A single leucine stands out on the helix at the center of this site, a large hydrophobic side chain among neighbors that are mostly small or charged. The target is a bacterial glutaredoxin and the binder is a nanobody, numbered sequentially rather than by an antibody scheme. Every structure and outcome here reflects how a prediction model sees the interface, and none comes from an experiment.

Target: MSTQTPEITIYSTAVCPYCVAAKNFLKSKGRTWNEVRIDLDPAEREKMMALTRRTSVPQIFVGEVHVGGYDDMMALHRAGKLEPLFAGQGA

Starting nanobody: QVQLQESGGGLVQAGGSLRLSCAASGSVSNIREMGWYRQAPGKQREFVAISFKRRKVPAGSVKGRFTISRDNAKNTVYLQMNSLEPEDTAVYYCNVRARNRQYWGQGTQVTVSA

Co-folded model of the target and the binder:
């Protein structure tokens, strides 16, 4: 769908092993991300919950596509579906 | 650098309506999301609504009463507030995210009298 590489957004907290794992994985793929710290801004936690219907971190977006948490992202990766999403082919 | 100009606040009786506007200028090509937050005296700032590319998502507390819309050609976001209640009284802030940066407006006061 998009011809541009979508930006990645991670909702996170300071103490969050799965957030660290998600960031390390993204770094290994040469990707950067926008980080939203919900422990620093309660309004951002409200926003994350409204967007995802989830209360846990990490929550990962590729463009406007909600990937889910770390396990969800890794499941897409193992299925070969994550790389097309990074390239903007996520529809 | 993104500059934000809010307008449309004021005093209204309960049950009334207001429409807030926020126009973005400056380096607007990288704007990814535009939205609204509010803060009542003595309370923490709370999320109101966001326009996230093609998605428009209100907070649960205002769902059905407030509608966010966006004019990308004008880089302007709107908040239509209907069925206003005294508990909606707050300073409403426009927020824009461009890449890794957030930009905040100076806020516009909305006061809902009983």

At the start, the nanobody's framework residues Tyr37, Arg45 and Phe47 lie along the target from Asp41 to Ala50. CDR2 reaches the leucine, Leu51, and the target's loop residue Glu64, while CDR1 and CDR3 supply salt bridges.

## Variant 1: positions 33 and 53

Glu33Tyr/Lys53Arg is predicted to improve binding and becomes the current lead. In CDR1, position 33 trades a salt bridge with the target's Lys47 for a glancing contact. In CDR2, Arg53 makes a backbone hydrogen bond with target Glu64, where lysine only packed. Binder Arg97 also switches its salt bridge from target Glu44 to Glu7, so the benefit may lie in a broader resettling.

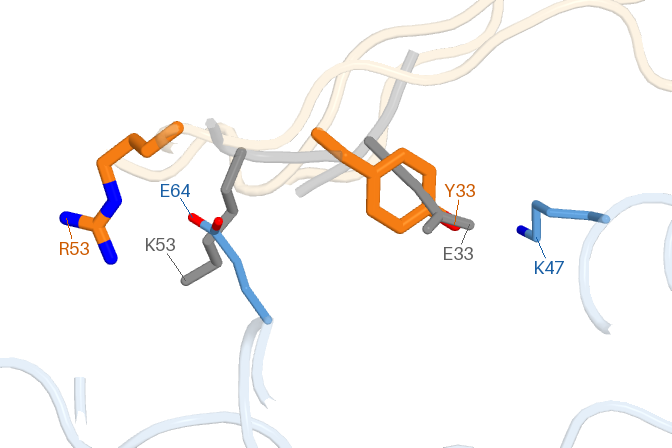
Lys53Arg and Glu33Tyr beside target Lys47 and Glu64, with old side chains gray, new ones orange and target residues blue. Each close-up shows one of several predicted models, with close polar atoms joined by dashes; the description keeps to bonds found in a majority of the models.

## Variant 2: positions 59 and 97

Ala59Leu/Arg97Lys comes out far behind in the prediction. In the current lead, Ala59 of CDR2 grazes the target's Ala50, while Arg97 of CDR3 pairs with its Glu7 and rests against its Asn34. The variant cannot be placed reliably, so crowding by leucine and loss of arginine's broad guanidinium group are only candidate explanations.

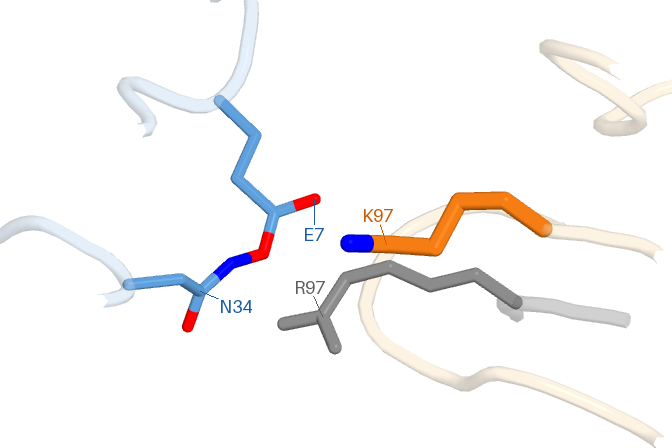
Arg97Lys with target Glu7 and Asn34.

## Variant 3: positions 32 and 52

Arg32Lys/Phe52Lys is expected to reduce affinity sharply. Lys32 in CDR1 keeps the positive charge but loses the salt bridge to target Glu7. In CDR2, Phe52 lies against both Leu51 and Glu64 of the target, whereas Lys52 keeps only Glu64. A charged tip is plausibly a poor partner for leucine, though either substitution could be responsible.

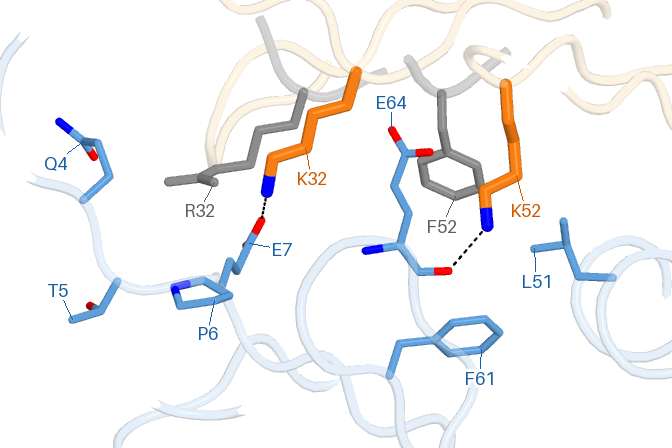
Phe52Lys and Arg32Lys among target residues including Glu7, Leu51 and Glu64.

## Variant 4: positions 52 and 100

Phe52Gly/Asn100Gly is computed to be unfavorable. Without a side chain, position 52 leaves the target's Leu51 and scarcely reaches its Glu64. Gly100 in CDR3 turns a faint contact with target Glu7 into a backbone hydrogen bond, but binder Arg32 loses its salt bridge there. The new bond apparently cannot make up for the losses.

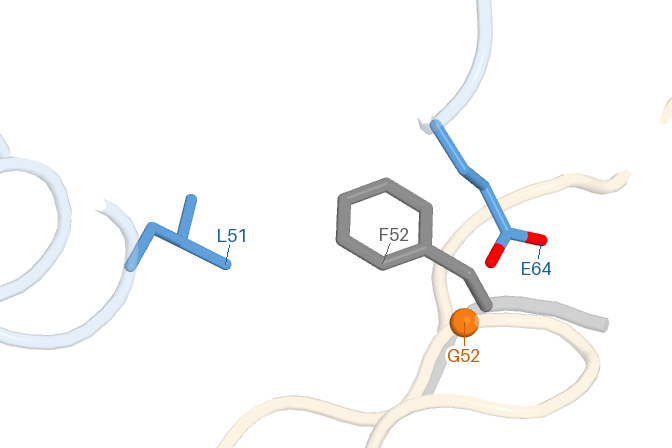
Phe52Gly beside target Leu51 and Glu64.

## Variant 5: positions 55 and 97

With Arg55Thr/Arg97Ser, the nanobody is much less likely to bind, by the model. Arg55 in CDR2 normally hydrogen bonds to the backbone of target Leu51, and Arg97 pairs with target Glu7. Short hydroxyl side chains probably cannot span those distances, although no dependable arrangement emerges to confirm it.

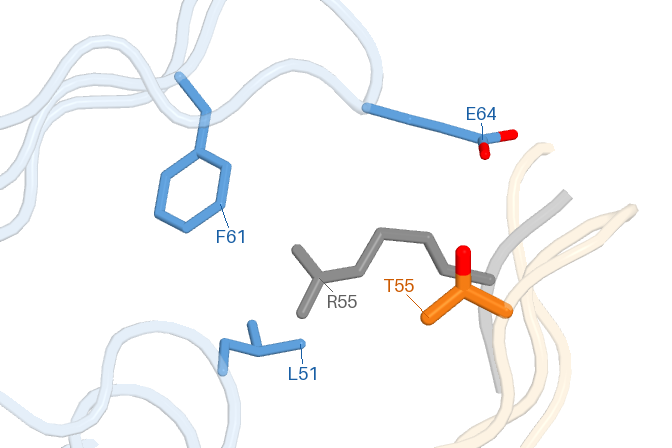
Arg55Thr near target Leu51, Phe61 and Glu64.

## Variant 6: positions 57 and 97

Val57Leu/Arg97Gln is predicted to impair binding severely. Leu57 in CDR2 covers the target's Ala50 and Leu51 just as valine does. Neutral Gln97, however, lets go of target Glu7 and Asn34, and binder Arg32 loses its Glu7 salt bridge too. That points toward position 97, without isolating it.

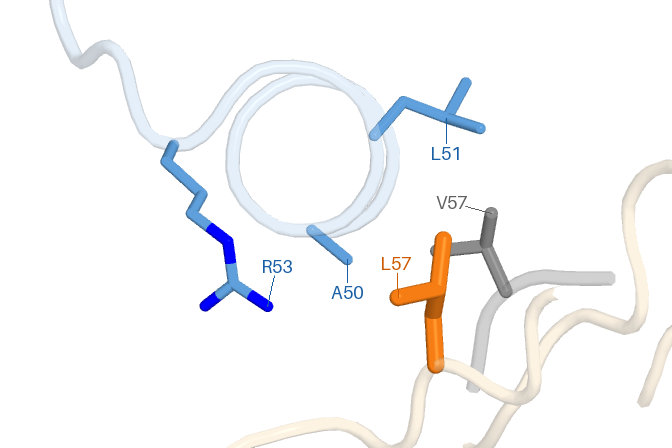
Val57Leu with the target's Ala50, Leu51 and Arg53.

## Variant 7: positions 52 and 57

Phe52Tyr/Val57Ile falls far behind the current lead in the prediction. Both original residues touch the target's Leu51, with Phe52 also on its Glu64 and Val57 on its Ala50. Adding just a hydroxyl and one carbon leaves the model unsure where the nanobody sits. The fit may be tight here, but there are no new contacts to judge by.

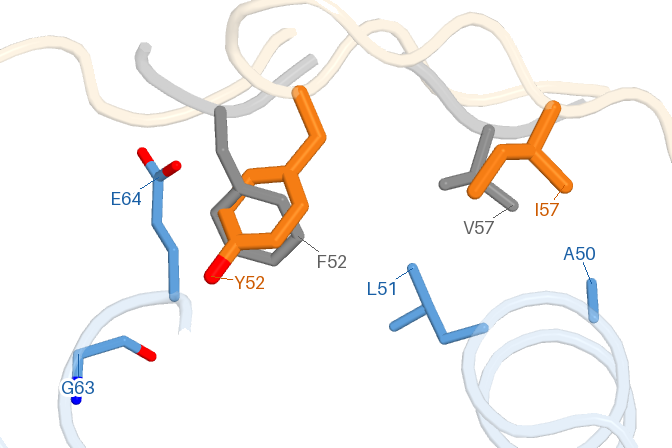
Phe52Tyr and Val57Ile around target Ala50, Leu51, Gly63 and Glu64.

## Variant 8: positions 54 and 55

Arg54Pro/Arg55Leu is computed to be strongly unfavorable. These CDR2 arginines make backbone hydrogen bonds with the target's Glu64 and Leu51, respectively. Proline restricts the loop and lacks an amide hydrogen, and a leucine side chain cannot donate a hydrogen bond. Either could matter, but the modelled complex is too uncertain to tell.

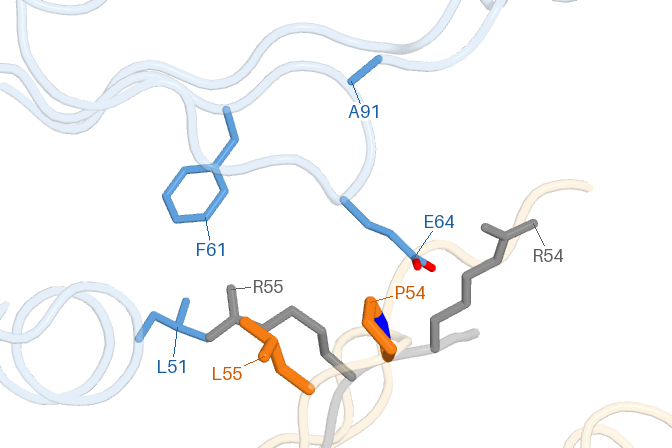
Arg55Leu and Arg54Pro with target Leu51, Phe61, Glu64 and Ala91.

## Variant 9: positions 52 and 97

Phe52Ile/Arg97Gln is expected to reduce affinity greatly. Ile52 stays against target Glu64 but loses Leu51, perhaps because it is shorter and branches close to the backbone. Gln97 only brushes target Glu7, with no charge to sustain the salt bridge. Extra packing of binder Arg53 against Glu64 does not compensate.

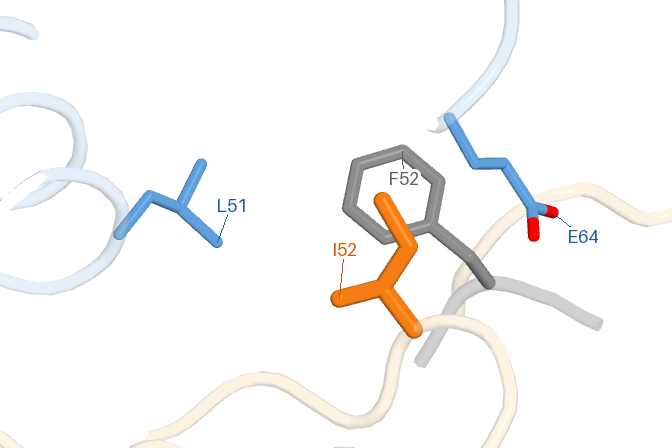
Phe52Ile beside target Leu51 and Glu64.

## Variant 10: positions 33 and 50

Tyr33Glu/Ile50Tyr comes out behind in the prediction. Locally it looks attractive: Glu33 restores the salt bridge to target Lys47, and Tyr50 in CDR2 settles against Lys47 and Leu51, which isoleucine only skims. Binder Arg97, though, loses its salt bridge with target Glu7, suggesting that this pairing is worth more than the one with Lys47.

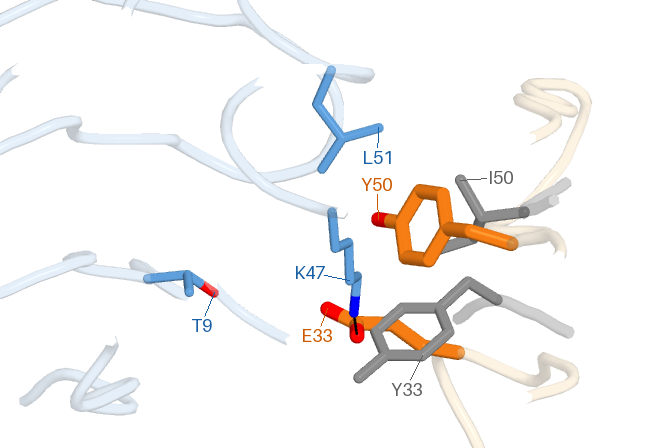
Ile50Tyr and Tyr33Glu with target Thr9, Lys47 and Leu51.

## Variant 11: positions 52 and 55

By the model, Phe52Arg/Arg55Glu is less likely to bind. Arg52 keeps the target's Leu51, reaches its Phe61, and adds a salt bridge and a backbone hydrogen bond with its Glu64. Glu55, however, cannot donate arginine's hydrogen bond to the Leu51 backbone and disengages, while binder Arg32 loses its salt bridge to target Glu7. These losses seem to outweigh the gains.

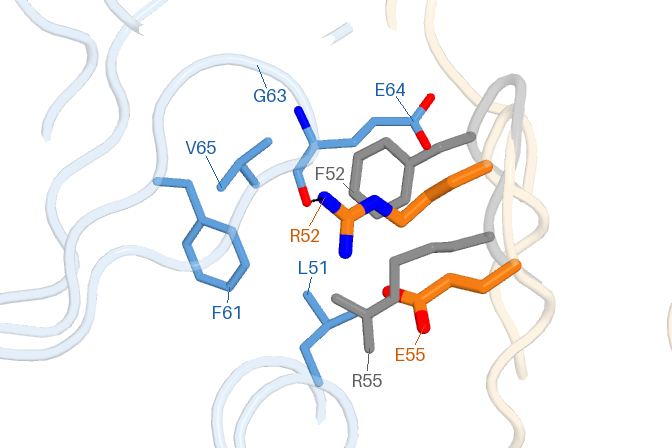
Phe52Arg and Arg55Glu among target residues including Leu51, Phe61 and Glu64.

## Variant 12: positions 50 and 55

Ile50Asp/Arg55His is predicted to impair binding markedly. Ile50 lightly touches the target's Lys47 and Leu51, so aspartate would bring a carboxylate near the leucine as well as the lysine. Histidine may be too short to replace Arg55 at the Leu51 backbone. With no trustworthy placement for the variant, both ideas remain conjecture.

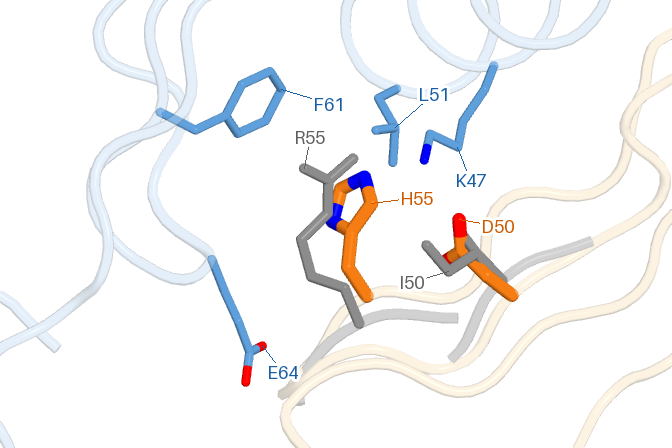
Arg55His and Ile50Asp laid onto the earlier design's pose, with target Lys47, Leu51, Phe61 and Glu64.

## Variant 13: positions 100 and 102

Asn100Gly/Gln102Asp is expected to enhance affinity, and both CDR3 substitutions join the current lead. The contacts do not explain why: position 100 grazes target Glu7 before and after, and position 102 has no lasting partner either way. An effect on loop shape or charge is possible. Gly100 also appears in variant 4, so its company evidently matters.

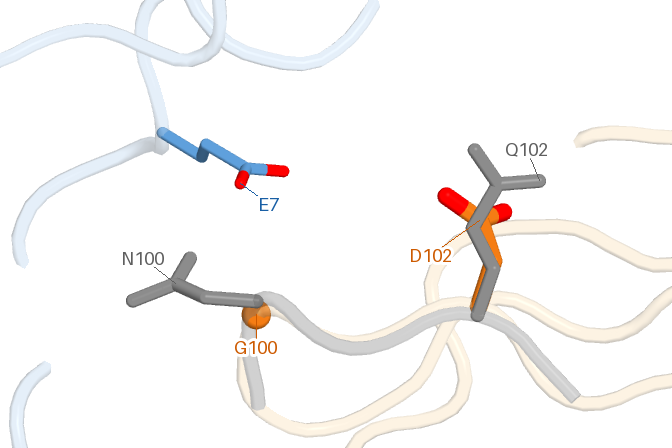
Asn100Gly and Gln102Asp with target Glu7.

## Variant 14: positions 52 and 97

Phe52Ile/Arg97Lys is computed to be much less favorable than the current lead. Ile52 again loses target Leu51. Lys97 preserves the salt bridge with target Glu7 but not the packing against Asn34, and framework Phe47 loses its backbone hydrogen bond with the target's Glu46. Keeping the charge at 97 is not enough in this pairing.

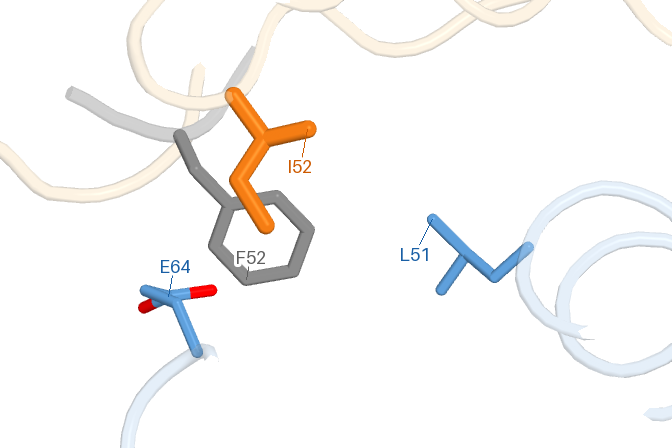
Phe52Ile with target Leu51 and Glu64.

## Variant 15: positions 33 and 57

Tyr33Lys/Val57Met leaves the nanobody far less likely to bind, by the model. Tyr33 sits at the edge of target Lys47, where another lysine could be repelled. Methionine may overfill the space that Val57 occupies against target Ala50 and Leu51. The prediction settles on no clear binding mode, leaving the cause open.

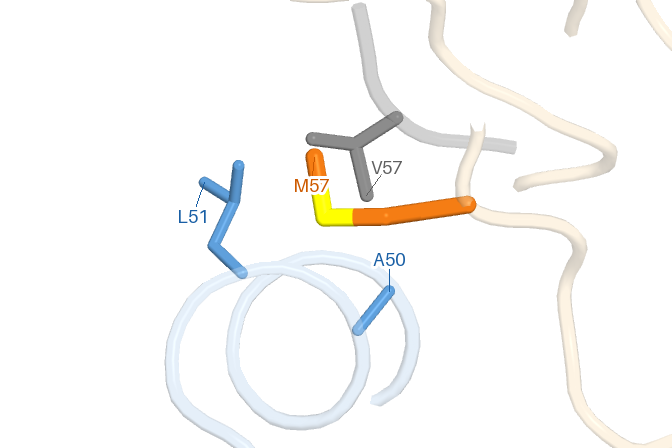
Val57Met beside target Ala50 and Leu51.

## Variant 16: positions 32 and 53

Arg32Asn/Arg53His comes out a long way behind in the prediction. In the current lead, Arg32 only brushes the target's Pro6 and Glu7, and Asn32 is equally tentative at its Gly63 and Glu64. His53 still hydrogen bonds to Glu64 and adds packing. The cost may lie in the framework, where Tyr37 and Phe47 lose their hydrogen bonds to target Glu44 and Glu46.

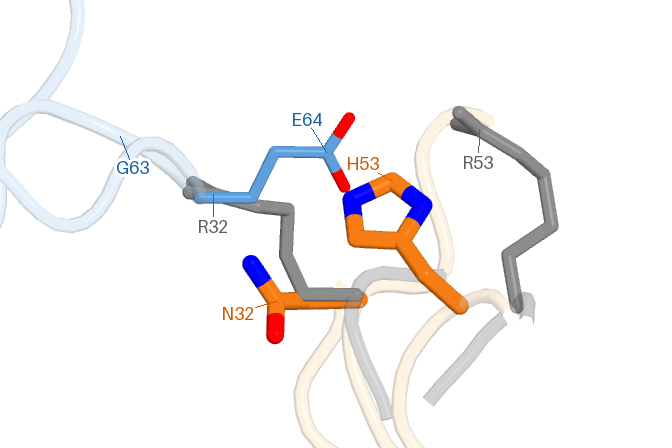
Arg32Asn and Arg53His near target Gly63 and Glu64, with the old binder laid onto the new pose.

## Variant 17: positions 50 and 54

Ile50Tyr/Arg54Val is expected to reduce affinity steeply. Tyr50 presses more firmly on target Lys47 but gives up isoleucine's light touch on Leu51. Position 54 is marginal at target Glu64 with either side chain. These small shifts hardly account for the result, though removing a positive charge near the glutamate may contribute.

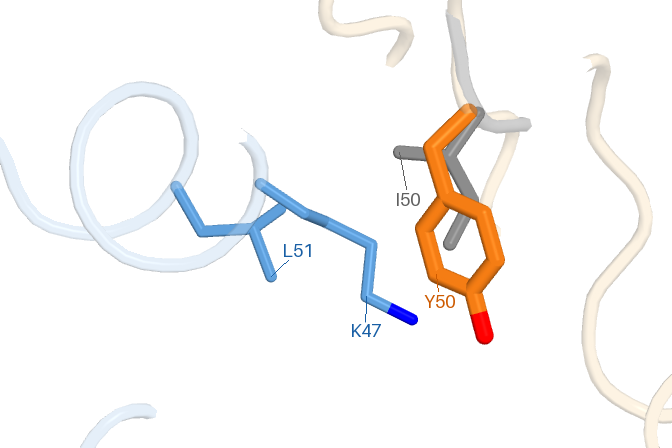
Ile50Tyr with target Lys47 and Leu51.

## Variant 18: positions 32 and 52

Arg32Leu/Phe52Met is predicted to improve binding, and both substitutions are kept. Position 32 leaves its loose contact with target Pro6 and Glu7 to nestle against Gly63, whose lack of a side chain may let leucine approach closely. Flexible, nonpolar Met52 preserves phenylalanine's contacts with target Leu51 and Glu64. Binder Tyr33 also gains a hydrogen bond to target Lys47, and a close approach between the binder's Glu46 and the target's Glu46 disappears. Neither substitution can be credited alone.

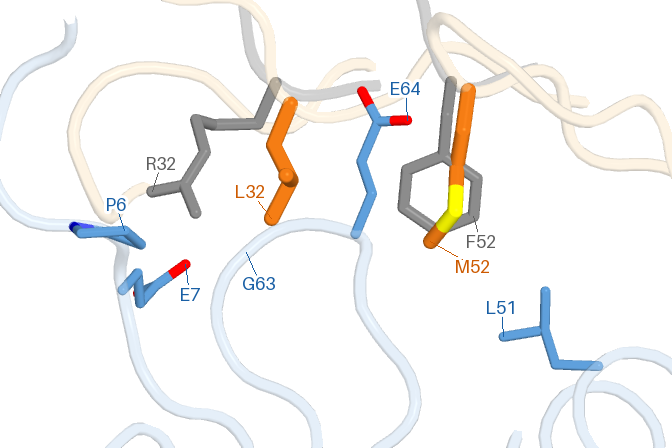
Arg32Leu and Phe52Met with target Pro6, Glu7, Leu51, Gly63 and Glu64.

## What the target wants

Variant 18 is the best design overall, far ahead of the start in the prediction and with a confidently modelled interface. It carries Arg32Leu/Glu33Tyr/Phe52Met/Lys53Arg/Asn100Gly/Gln102Asp.

Final nanobody: QVQLQESGGGLVQAGGSLRLSCAASGSVSNILYMGWYRQAPGKQREFVAISMRRRKVPAGSVKGRFTISRDNAKNTVYLQMNSLEPEDTAVYYCNVRARGRDYWGQGTQVTVSA

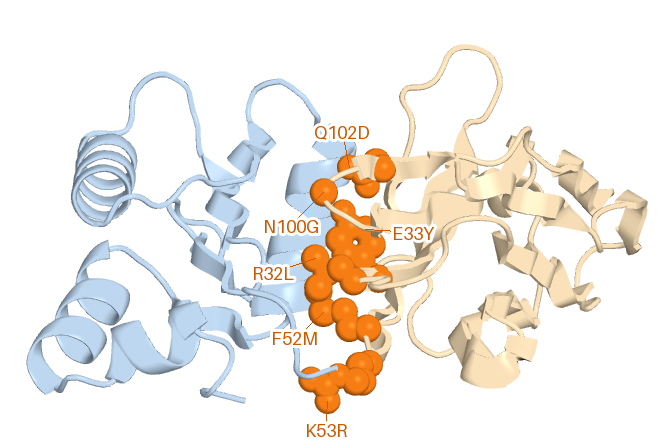
The whole final complex, with the target pale blue, the binder pale orange and side chains that differ from the start as orange spheres.

The predictions favor nonpolar side chains around the target's Leu51, supplied by binder Ile50, Met52 and Val57, with Arg55 bonding to the leucine's backbone. Position 52 seems to need both hydrophobic character and enough reach to span target Leu51 and Glu64. Around this core, binder Arg53 and Arg54 make backbone hydrogen bonds with Glu64, Leu32 covers target Gly63, Tyr33 bonds to target Lys47, and Arg97 engages target Glu7 and Asn34. Framework Tyr37, Arg45 and Phe47 hold the helix and the adjoining Asp41, though no variant tests them directly.

The predictions disfavor every variant that replaces Arg55 or Arg97, enlarges Val57, or puts tyrosine or aspartate at 50. The same goes for glycine, isoleucine, tyrosine or a positive charge at 52. Because the substitutions all come in pairs, these are patterns rather than verdicts on single residues. Together they favor preserving the fit around the leucine over adding a salt bridge at the expense of existing contacts.